# Designing a minibinder for a fungal Arf-GAP domain-containing protein

A tryptophan on a strand of the target, a fungal Arf-GAP domain-containing protein, marks the binding site, together with two methionines and several charged residues. The binder has 78 residues and meets this site with two helices.

Target sequence: MSINKIATERNQRTLLELVAQPGNDVCADCKSRNPRWASYSLGIFICMNCASIHRKMGTHISKVKSLTMDTWSKEQVEVMKSTGNVKSNAHFNPDETKHPPPTNMIDQERDSDLEKFIRLAYTPRSQIPV

Starting binder: QSRRRRYYRRKLREWFDFVLDYRRERRREEREEEEEENGGGNQEQQEEEEEEEEEEEDQEAYQYVVEEMIEMIRQDAA

In silico complex, binder last:
Amino acid sequence: MSINKIATERNQRTLLELVAQPGNDVCADCKSRNPRWASYSLGIFICMNCASIHRKMGTHISKVKSLTMDTWSKEQVEVMKSTGNVKSNAHFNPDETKHPPPTNMIDQERDSDLEKFIRLAYTPRSQIPV
Amino acid sequence: QSRRRRYYRRKLREWFDFVLDYRRERRREEREEEEEENGGGNQEQQEEEEEEEEEEEDQEAYQYVVEEMIEMIRQDAA
Repeated sequence: MSINKIATERNQRTLLELVAQPGNDVCADCKSRNPRWASYSLGIFICMNCASIHRKMGTHISKVKSLTMDTWSKEQVEVMKSTGNVKSNAHFNPDETKHPPPTNMIDQERDSDLEKFIRLAYTPRSQIPV
Repeated sequence: QSRRRRYYRRKLREWFDFVLDYRRERRREEREEEEEENGGGNQEQQEEEEEEEEEEEDQEAYQYVVEEMIEMIRQDAA
């Protein structure tokens, strides 16, 4: 039995416990339920749709990984433990009533608005003020 | 509605491309780790194994994306 396999399984279990916690159990960006992806550079749990947008922005902004299809290092898990959706949202978009994520019907127009919203939240020059 | 169906088909392709690109990066990282542990391997053998793994991962990626699309459609209808 490999020590690496045991550590990998423990890391996976920890992530699944983290994503089930209130606040983490909806996408940090679009609020869709049961996110199965995460950005381990931003410390947020996100849905697949938003993860694809994050990957298009580039690794200098966001580094994404699947919670279910791949393995996580202990360092990556520690970022998720220390951050989480609530803390990250409070930093990058502190007033969601003024800057709400696009909601409702998922279609091409909403996806375009969602990409703009995500880029605005996480690019350095576009930090949303308190 | 046909507009929503066209949207889902386009999104399925975008997600498939995203997952394939993601998995290719993972294979590259795994190969580099194996090379560090083994001190370098037979590159021609690794390329053949990589091609077989890519085909299996493409099939897994497609199934994964279809399952995610089904879940998204369920949430949209709710």

All structures and binding effects here are computed, not measured. Each mutant is made from the best design so far, and its substitutions carry forward only if predicted binding improves.

1. Does the Glu68Gln, Ala78Gln mutant outperform the starting design? No, predicted binding is on par. Position 68, on the second helix, loses its salt bridge to target Arg36 but still rests against target Met48, while Gln78, at the binder's end, gains a hydrogen bond to target Arg33. Either the bridge matters little or the new bond offsets it.

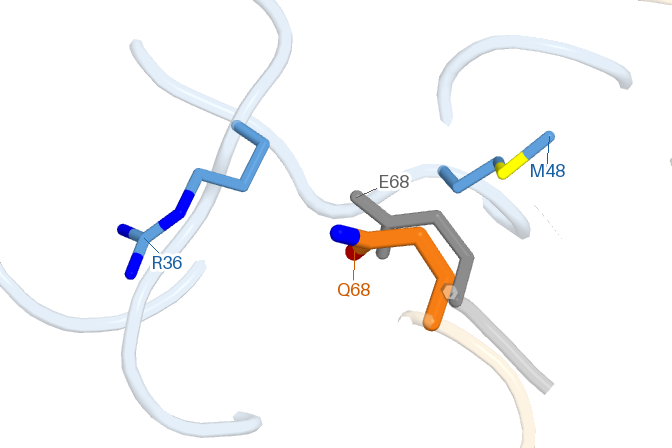
Glu68Gln beside target Arg36 and Met48, with the old side chain gray, the new one orange and target residues blue. Throughout, dashed lines are the polar contacts of just the one model drawn; the discussion ignores those that don't recur across predictions.

2. What is the verdict on Phe18Tyr with Met72Gln? Unfavourable; predicted binding goes down. Binder Phe18, on the first helix, nestles among target Trp37, Met48, Ala51, Ser52, Arg55 and Val64. Tyrosine loses Ala51 and Val64, perhaps because the pocket accommodates a hydroxyl poorly. Binder Gln72 also gives up methionine's contact with target Ile106, so either substitution could be responsible.

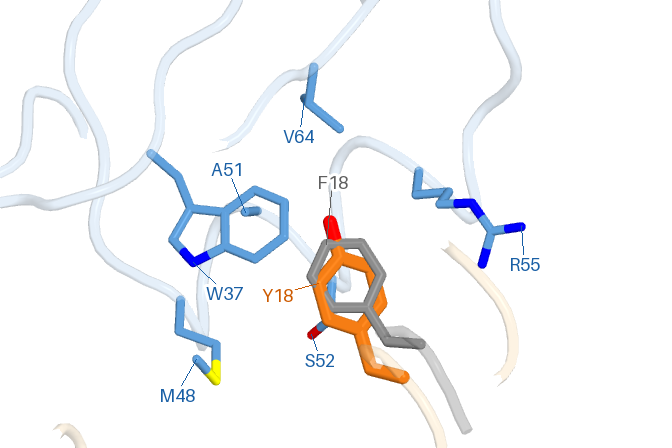
Phe18Tyr among target Trp37, Met48, Ala51, Ser52, Arg55 and Val64.

3. Would Glu48Ala, Glu60Arg and Glu71Gln hurt binding? No, they are predicted to have no real effect. On the second helix, positions 48 and 60 make no lasting target contact before or after, and position 71 only grazes target Arg36.

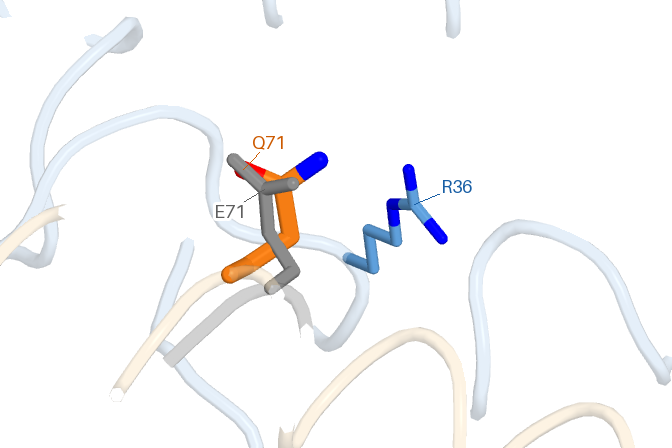
Glu71Gln beside target Arg36.

4. Does Tyr7Asn with Glu68Leu outperform the best design so far? No, it is predicted to underperform. Binder Tyr7 lies against target Ile106, Asp107, Gln108 and Asp111, hydrogen bonding to the last; the shorter asparagine reaches only the first two. Binder Leu68 replaces the salt bridge to target Arg36 with packing. Losing tyrosine's reach is a plausible cause, though not an isolated one.

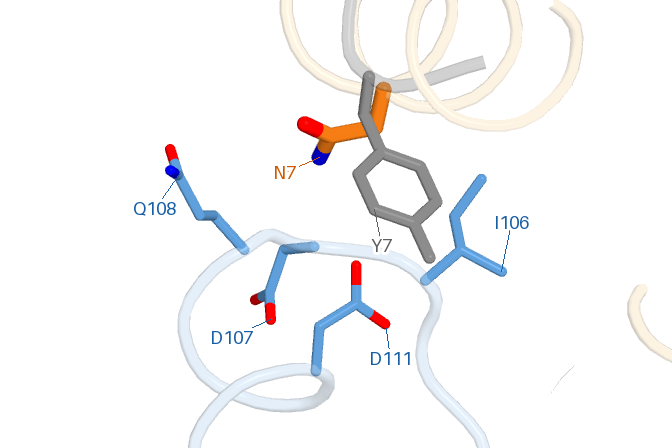
Tyr7Asn with target Ile106, Asp107, Gln108 and Asp111.

5. What verdict would you give Arg4Phe, Asp21Asn and Glu25His? Unfavourable; computed binding falls. Binder Asp21 forms a salt bridge with target Arg55, which binder Glu25 also brushes, and neither replacement holds a contact. Position 4 stays clear of the target, so removing negative charge near that arginine seems the likelier cost.

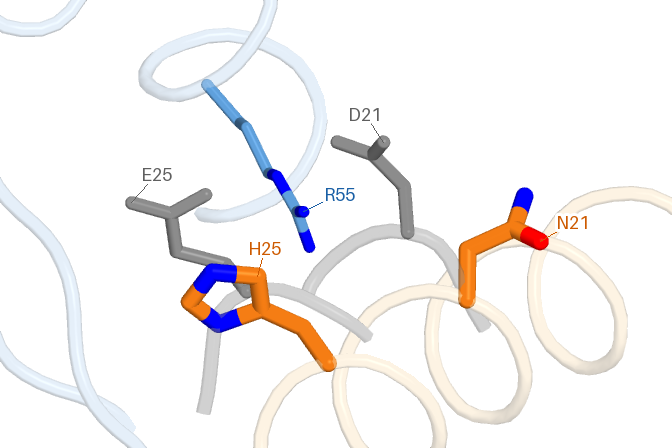
Asp21Asn and Glu25His beside target Arg55.

6. Is the Asp21Glu, Arg23Lys, Glu68Leu mutant an improvement? No, it is expected to bind less well. Binder Glu21 keeps the charge but loses the bridge to target Arg55, suggesting that length matters. Binder Lys23 loses arginine's packing and backbone hydrogen bond with target Met69, and binder Leu68 again trades a salt bridge for packing. These costs cannot be separated.

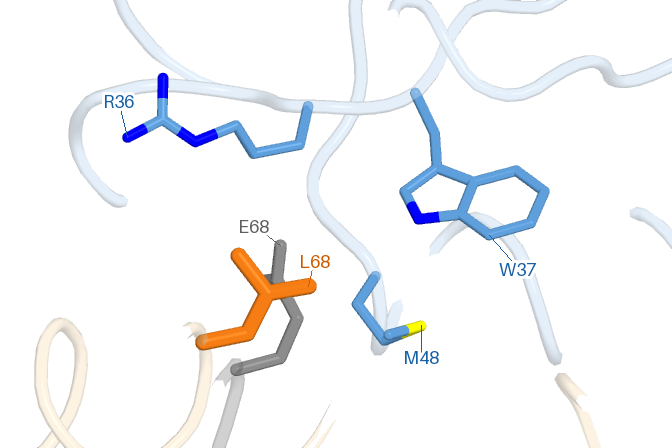
Glu68Leu with target Arg36, Trp37 and Met48.

7. Would Tyr22His, Tyr64His and Glu71Gln hurt binding? No, they are predicted to help, and all three carry forward. Binder His22 keeps target Trp37 and a hydrogen bond to target Asp70, but releases target Lys65, Ser66 and Met69. Binder His64 retains only target Met69, and position 71 stays peripheral. These thinner contacts do not explain the gain, although binder Val19 now meets target Met48 and binder Glu67 pairs with target Arg36.

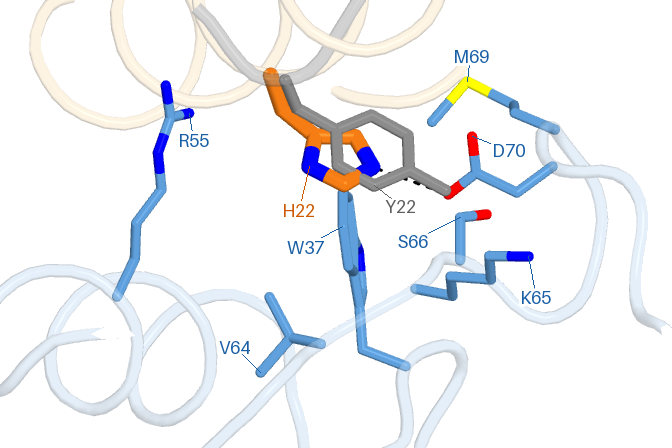
Tyr22His with target Trp37, Lys65, Ser66, Met69 and Asp70.

8. Do Tyr7Phe, Glu68Ile and Asp76Glu beat the best design so far? No, the mutant underperforms in the prediction. Without its hydroxyl, binder Phe7 cannot hydrogen bond to target Asp111 and lies against target Met105 and Ile106. Position 68 keeps its packing partners, and position 76 loses only a glancing contact. As in mutant 4, the missing tyrosine bond is a reasonable suspect.

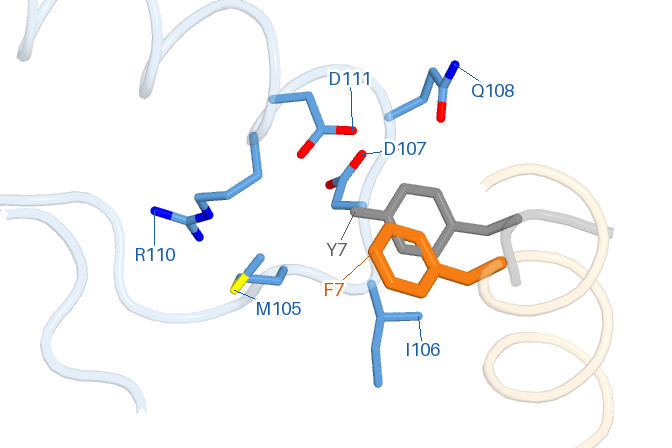
Tyr7Phe with target Met105, Ile106, Asp107 and Asp111.

9. What is the verdict on Arg3Ser with Glu68Met? Neutral; predicted binding is flat. Binder Arg3 only skims target Asp107 by this stage, so serine has little to lose. Binder Met68 leans on target Arg36 and Met48 as glutamate does, suggesting that this position needs no charge.

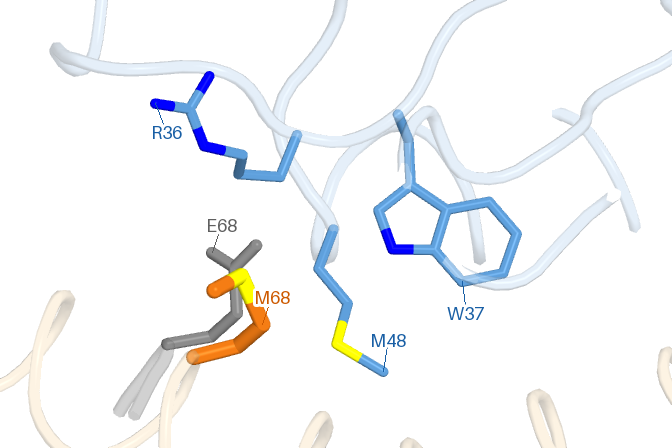
Glu68Met with target Arg36, Trp37 and Met48.

10. Would His22Leu, Arg23Lys and Asp76Met weaken binding? No, little effect is predicted. Binder Leu22 exchanges the hydrogen bond to target Asp70 for contact with target Arg55 and Val64. Binder Lys23 loses the backbone bond to target Met69, while binder Met76 reaches target Ile106. Added nonpolar contact may balance the lost bonds.

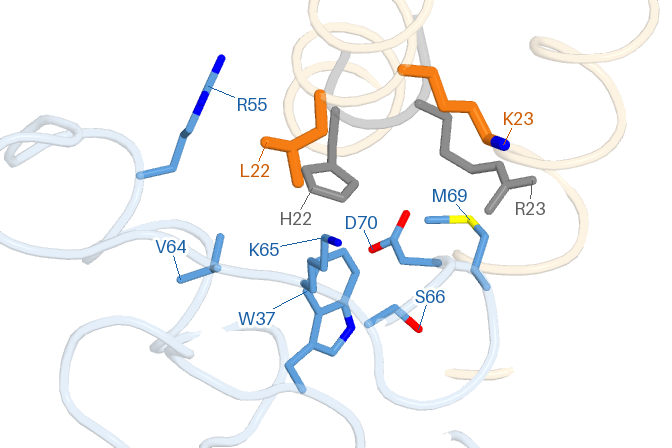
His22Leu and Arg23Lys with target Trp37, Arg55, Val64, Met69 and Asp70.

11. Does the Arg4Ala, Arg26Gln, Val65Ala mutant come out ahead? No, its predicted binding is weaker. Binder Gln26 removes a positive charge near target Lys65, which ought to be welcome, and binder Ala4 loses only a faint touch on target Met105. Binder Ala65, however, scarcely reaches target Met48, where valine sits in contact, so that gap may account for the decline.

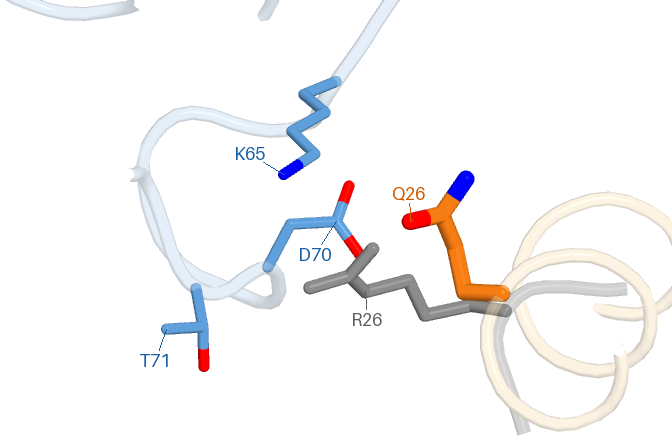
Arg26Gln with target Lys65, Asp70 and Thr71.

12. How would you judge Trp15Arg with Asp76Glu? Very unfavourable; predicted binding drops sharply. Binder Trp15, on the first helix, covers target Met48 and Asn49 and hydrogen bonds to the latter, whereas arginine keeps only the methionine. Position 76 loses little, so the likelier cause is a flexible, charged chain replacing a broad ring.

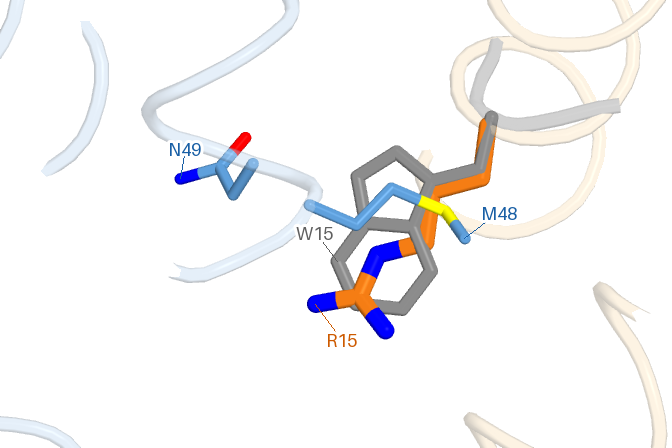
Trp15Arg beside target Met48 and Asn49.

13. Would Trp15Phe with Gln59Arg hurt binding? No, the prediction is essentially unchanged. Binder Phe15 still covers target Met48 and Asn49, without the hydrogen bond, and position 59 remains off the interface. Taken with mutant 12, this suggests that aromatic packing matters more here than the bond.

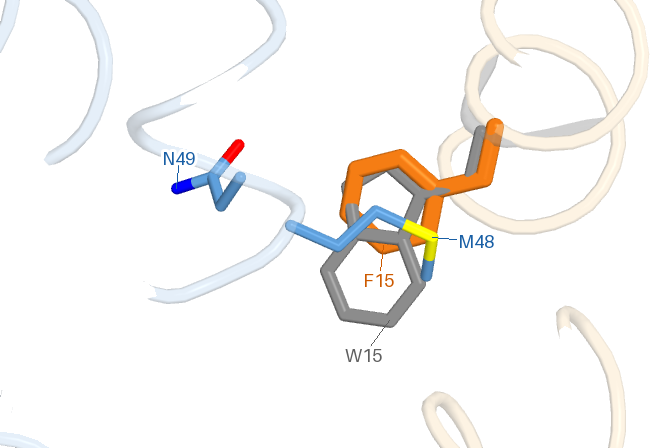
Trp15Phe beside target Met48 and Asn49.

14. Does Arg4Glu with Glu68Gln outperform the best design so far? Yes, it is predicted to, and both substitutions are kept. Binder Glu4 settles against target Ile106, where arginine only grazed target Met105. Binder Gln68 holds target Arg36 and Met48 as before, and binder His64 gains packing and a hydrogen bond with target Trp37. Glu68Gln also appears in the neutral mutant 1, which hints at position 4 without isolating it.

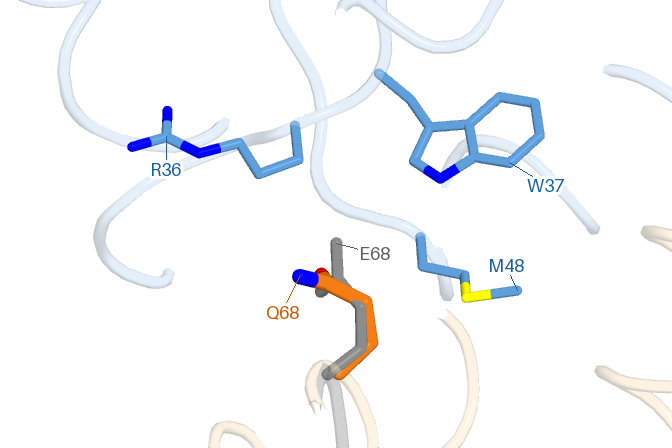
Glu68Gln with target Arg36, Trp37 and Met48.

15. What verdict fits Glu37Ala with Met72Ile? Strongly unfavourable; computed binding falls steeply. Binder Met72, on the second helix, now rests on target Asn49, while isoleucine merely brushes target Ser32. Binder position 37 has no stable contact either way. Since mutant 2 also replaces this methionine, its long, flexible, nonpolar chain may be important.

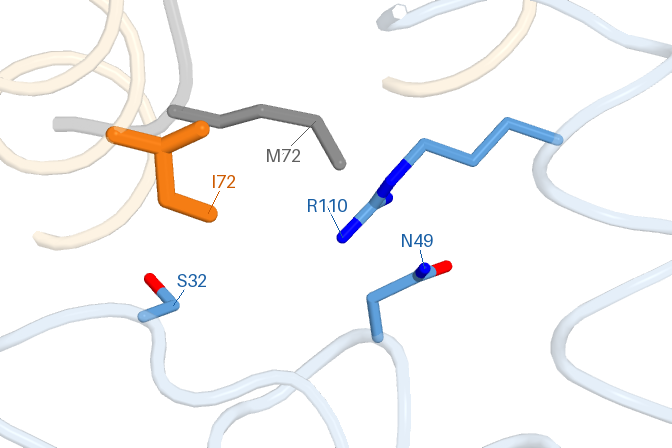
Met72Ile with target Ser32, Asn49 and Arg110.

16. Would Glu25Trp, His64Met and Asp76Tyr hurt binding? Yes, they are predicted to. Binder Trp25 gains contact with target Arg55 and Thr59, but binder Met64 loses the hydrogen bond to target Trp37, and binder Tyr76 loses a salt bridge to target Arg110. Both keep their packing, so added bulk seems a poor exchange for these polar links.

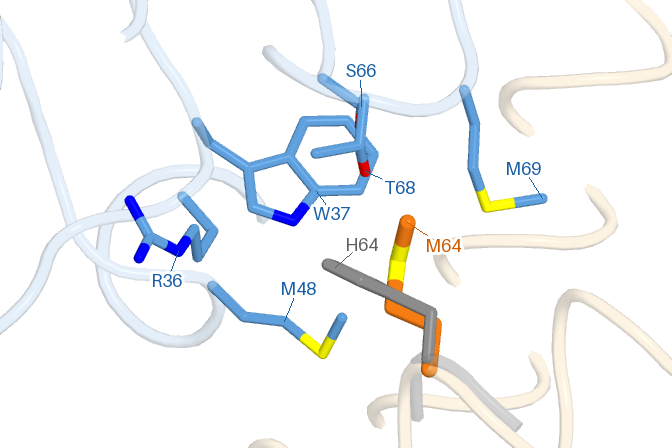
His64Met with target Trp37, Met48 and Met69.

17. Do Arg10Ile, Phe18Arg and Glu60Thr improve on the best design so far? No, predicted binding is far worse. Beforehand, binder Phe18 fills the pocket beside target Trp37, binder Arg10 skims target Gln108, and binder Glu60 meets target Met69. The mutant cannot be placed reliably, so its contacts are unknown. Forcing a charge into that pocket, next to target Arg55, is a plausible cause.

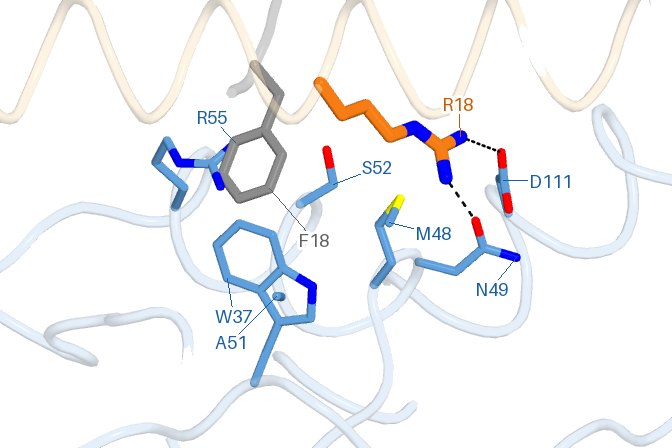
Phe18Arg with target Trp37, Met48, Ala51, Ser52 and Arg55.

18. What is the verdict on Arg3Ile, Glu30Lys and Val65Leu? Very unfavourable; modelled binding goes down greatly. Binder position 3 still grazes target Ile106 and Asp107, position 30 remains unengaged, and binder Leu65 still meets target Met48. Binder Val19 and His64 both lose that methionine, so leucine may crowd them, but the contacts do not explain so large a drop.

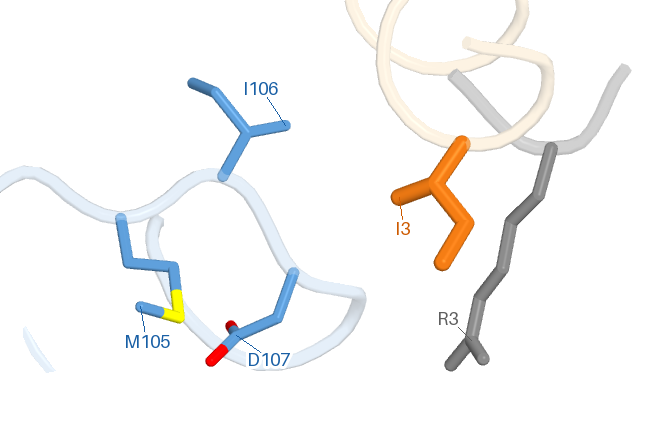
Arg3Ile with target Met105, Ile106 and Asp107.

19. Would Arg26Met, Asp58Arg and Glu60Arg hurt binding? No, they are expected to help, and all three are kept. Binder Met26 lies against target Lys65, which arginine hardly reached, plausibly because a neutral chain avoids repulsion. Binder Arg58 makes no lasting contact, and binder Arg60 draws back from target Met69. Binder Arg23 also gains a salt bridge to target Asp70. No single substitution can be credited.

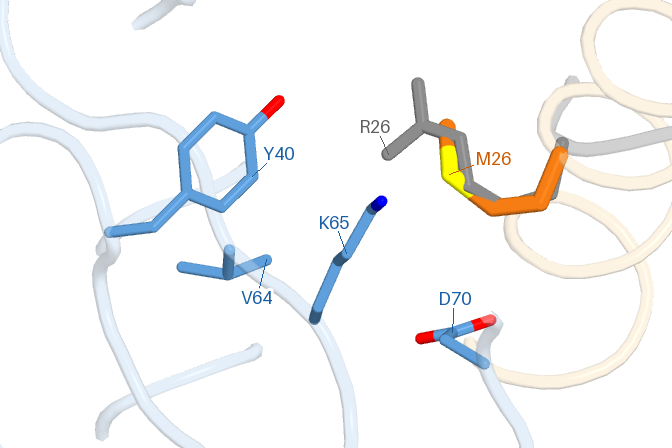
Arg26Met with target Tyr40, Val64, Lys65 and Asp70.

Mutant 19 is the best design overall, with a confidently modelled interface and far better predicted binding than the start. It carries Arg4Glu, Tyr22His, Arg26Met, Asp58Arg, Glu60Arg, Tyr64His, Glu68Gln and Glu71Gln.

Final binder: QSRERRYYRRKLREWFDFVLDHRREMRREEREEEEEENGGGNQEQQEEEEEEEEEEERQRAYQHVVEQMIQMIRQDAA

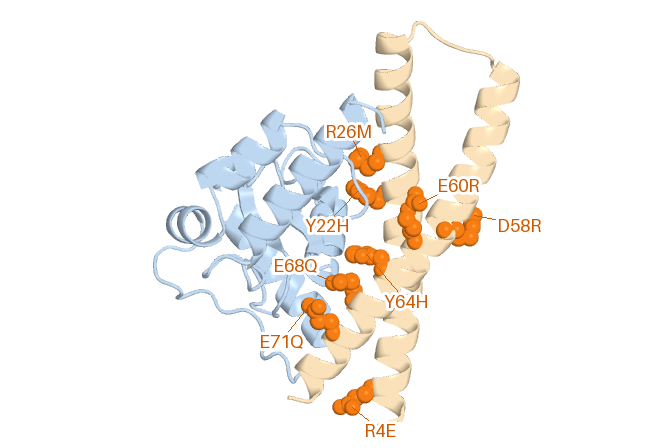
The final complex, with the target pale blue, the binder pale orange and side chains that differ from the start as orange spheres.

The predictions favor a first helix that presents aromatic rings: Phe18 in the pocket beside target Trp37, tryptophan or phenylalanine at position 15 over target Met48 and Asn49, and Tyr7 bonding to target Asp111. Around these, they favor binder Asp21 and Glu25 near target Arg55, binder His22 and Arg23 at target Met69 and Asp70, binder Met26 against target Lys65, and binder Glu4 against target Ile106. On the second helix, they favor His64 bonding to target Trp37, a compact Val65 on target Met48, a flexible Met72 on target Asn49, and an acidic Asp76 by target Arg110. Binder position 68 accepts glutamate, glutamine or methionine.

Because every mutant combines substitutions, these preferences are inferences. They argue against arginine at binder positions 15 or 18, a hydroxyl added at 18 or removed at 7, stripping the acids that face target Arg55, and resizing binder Val65 or replacing binder Met72.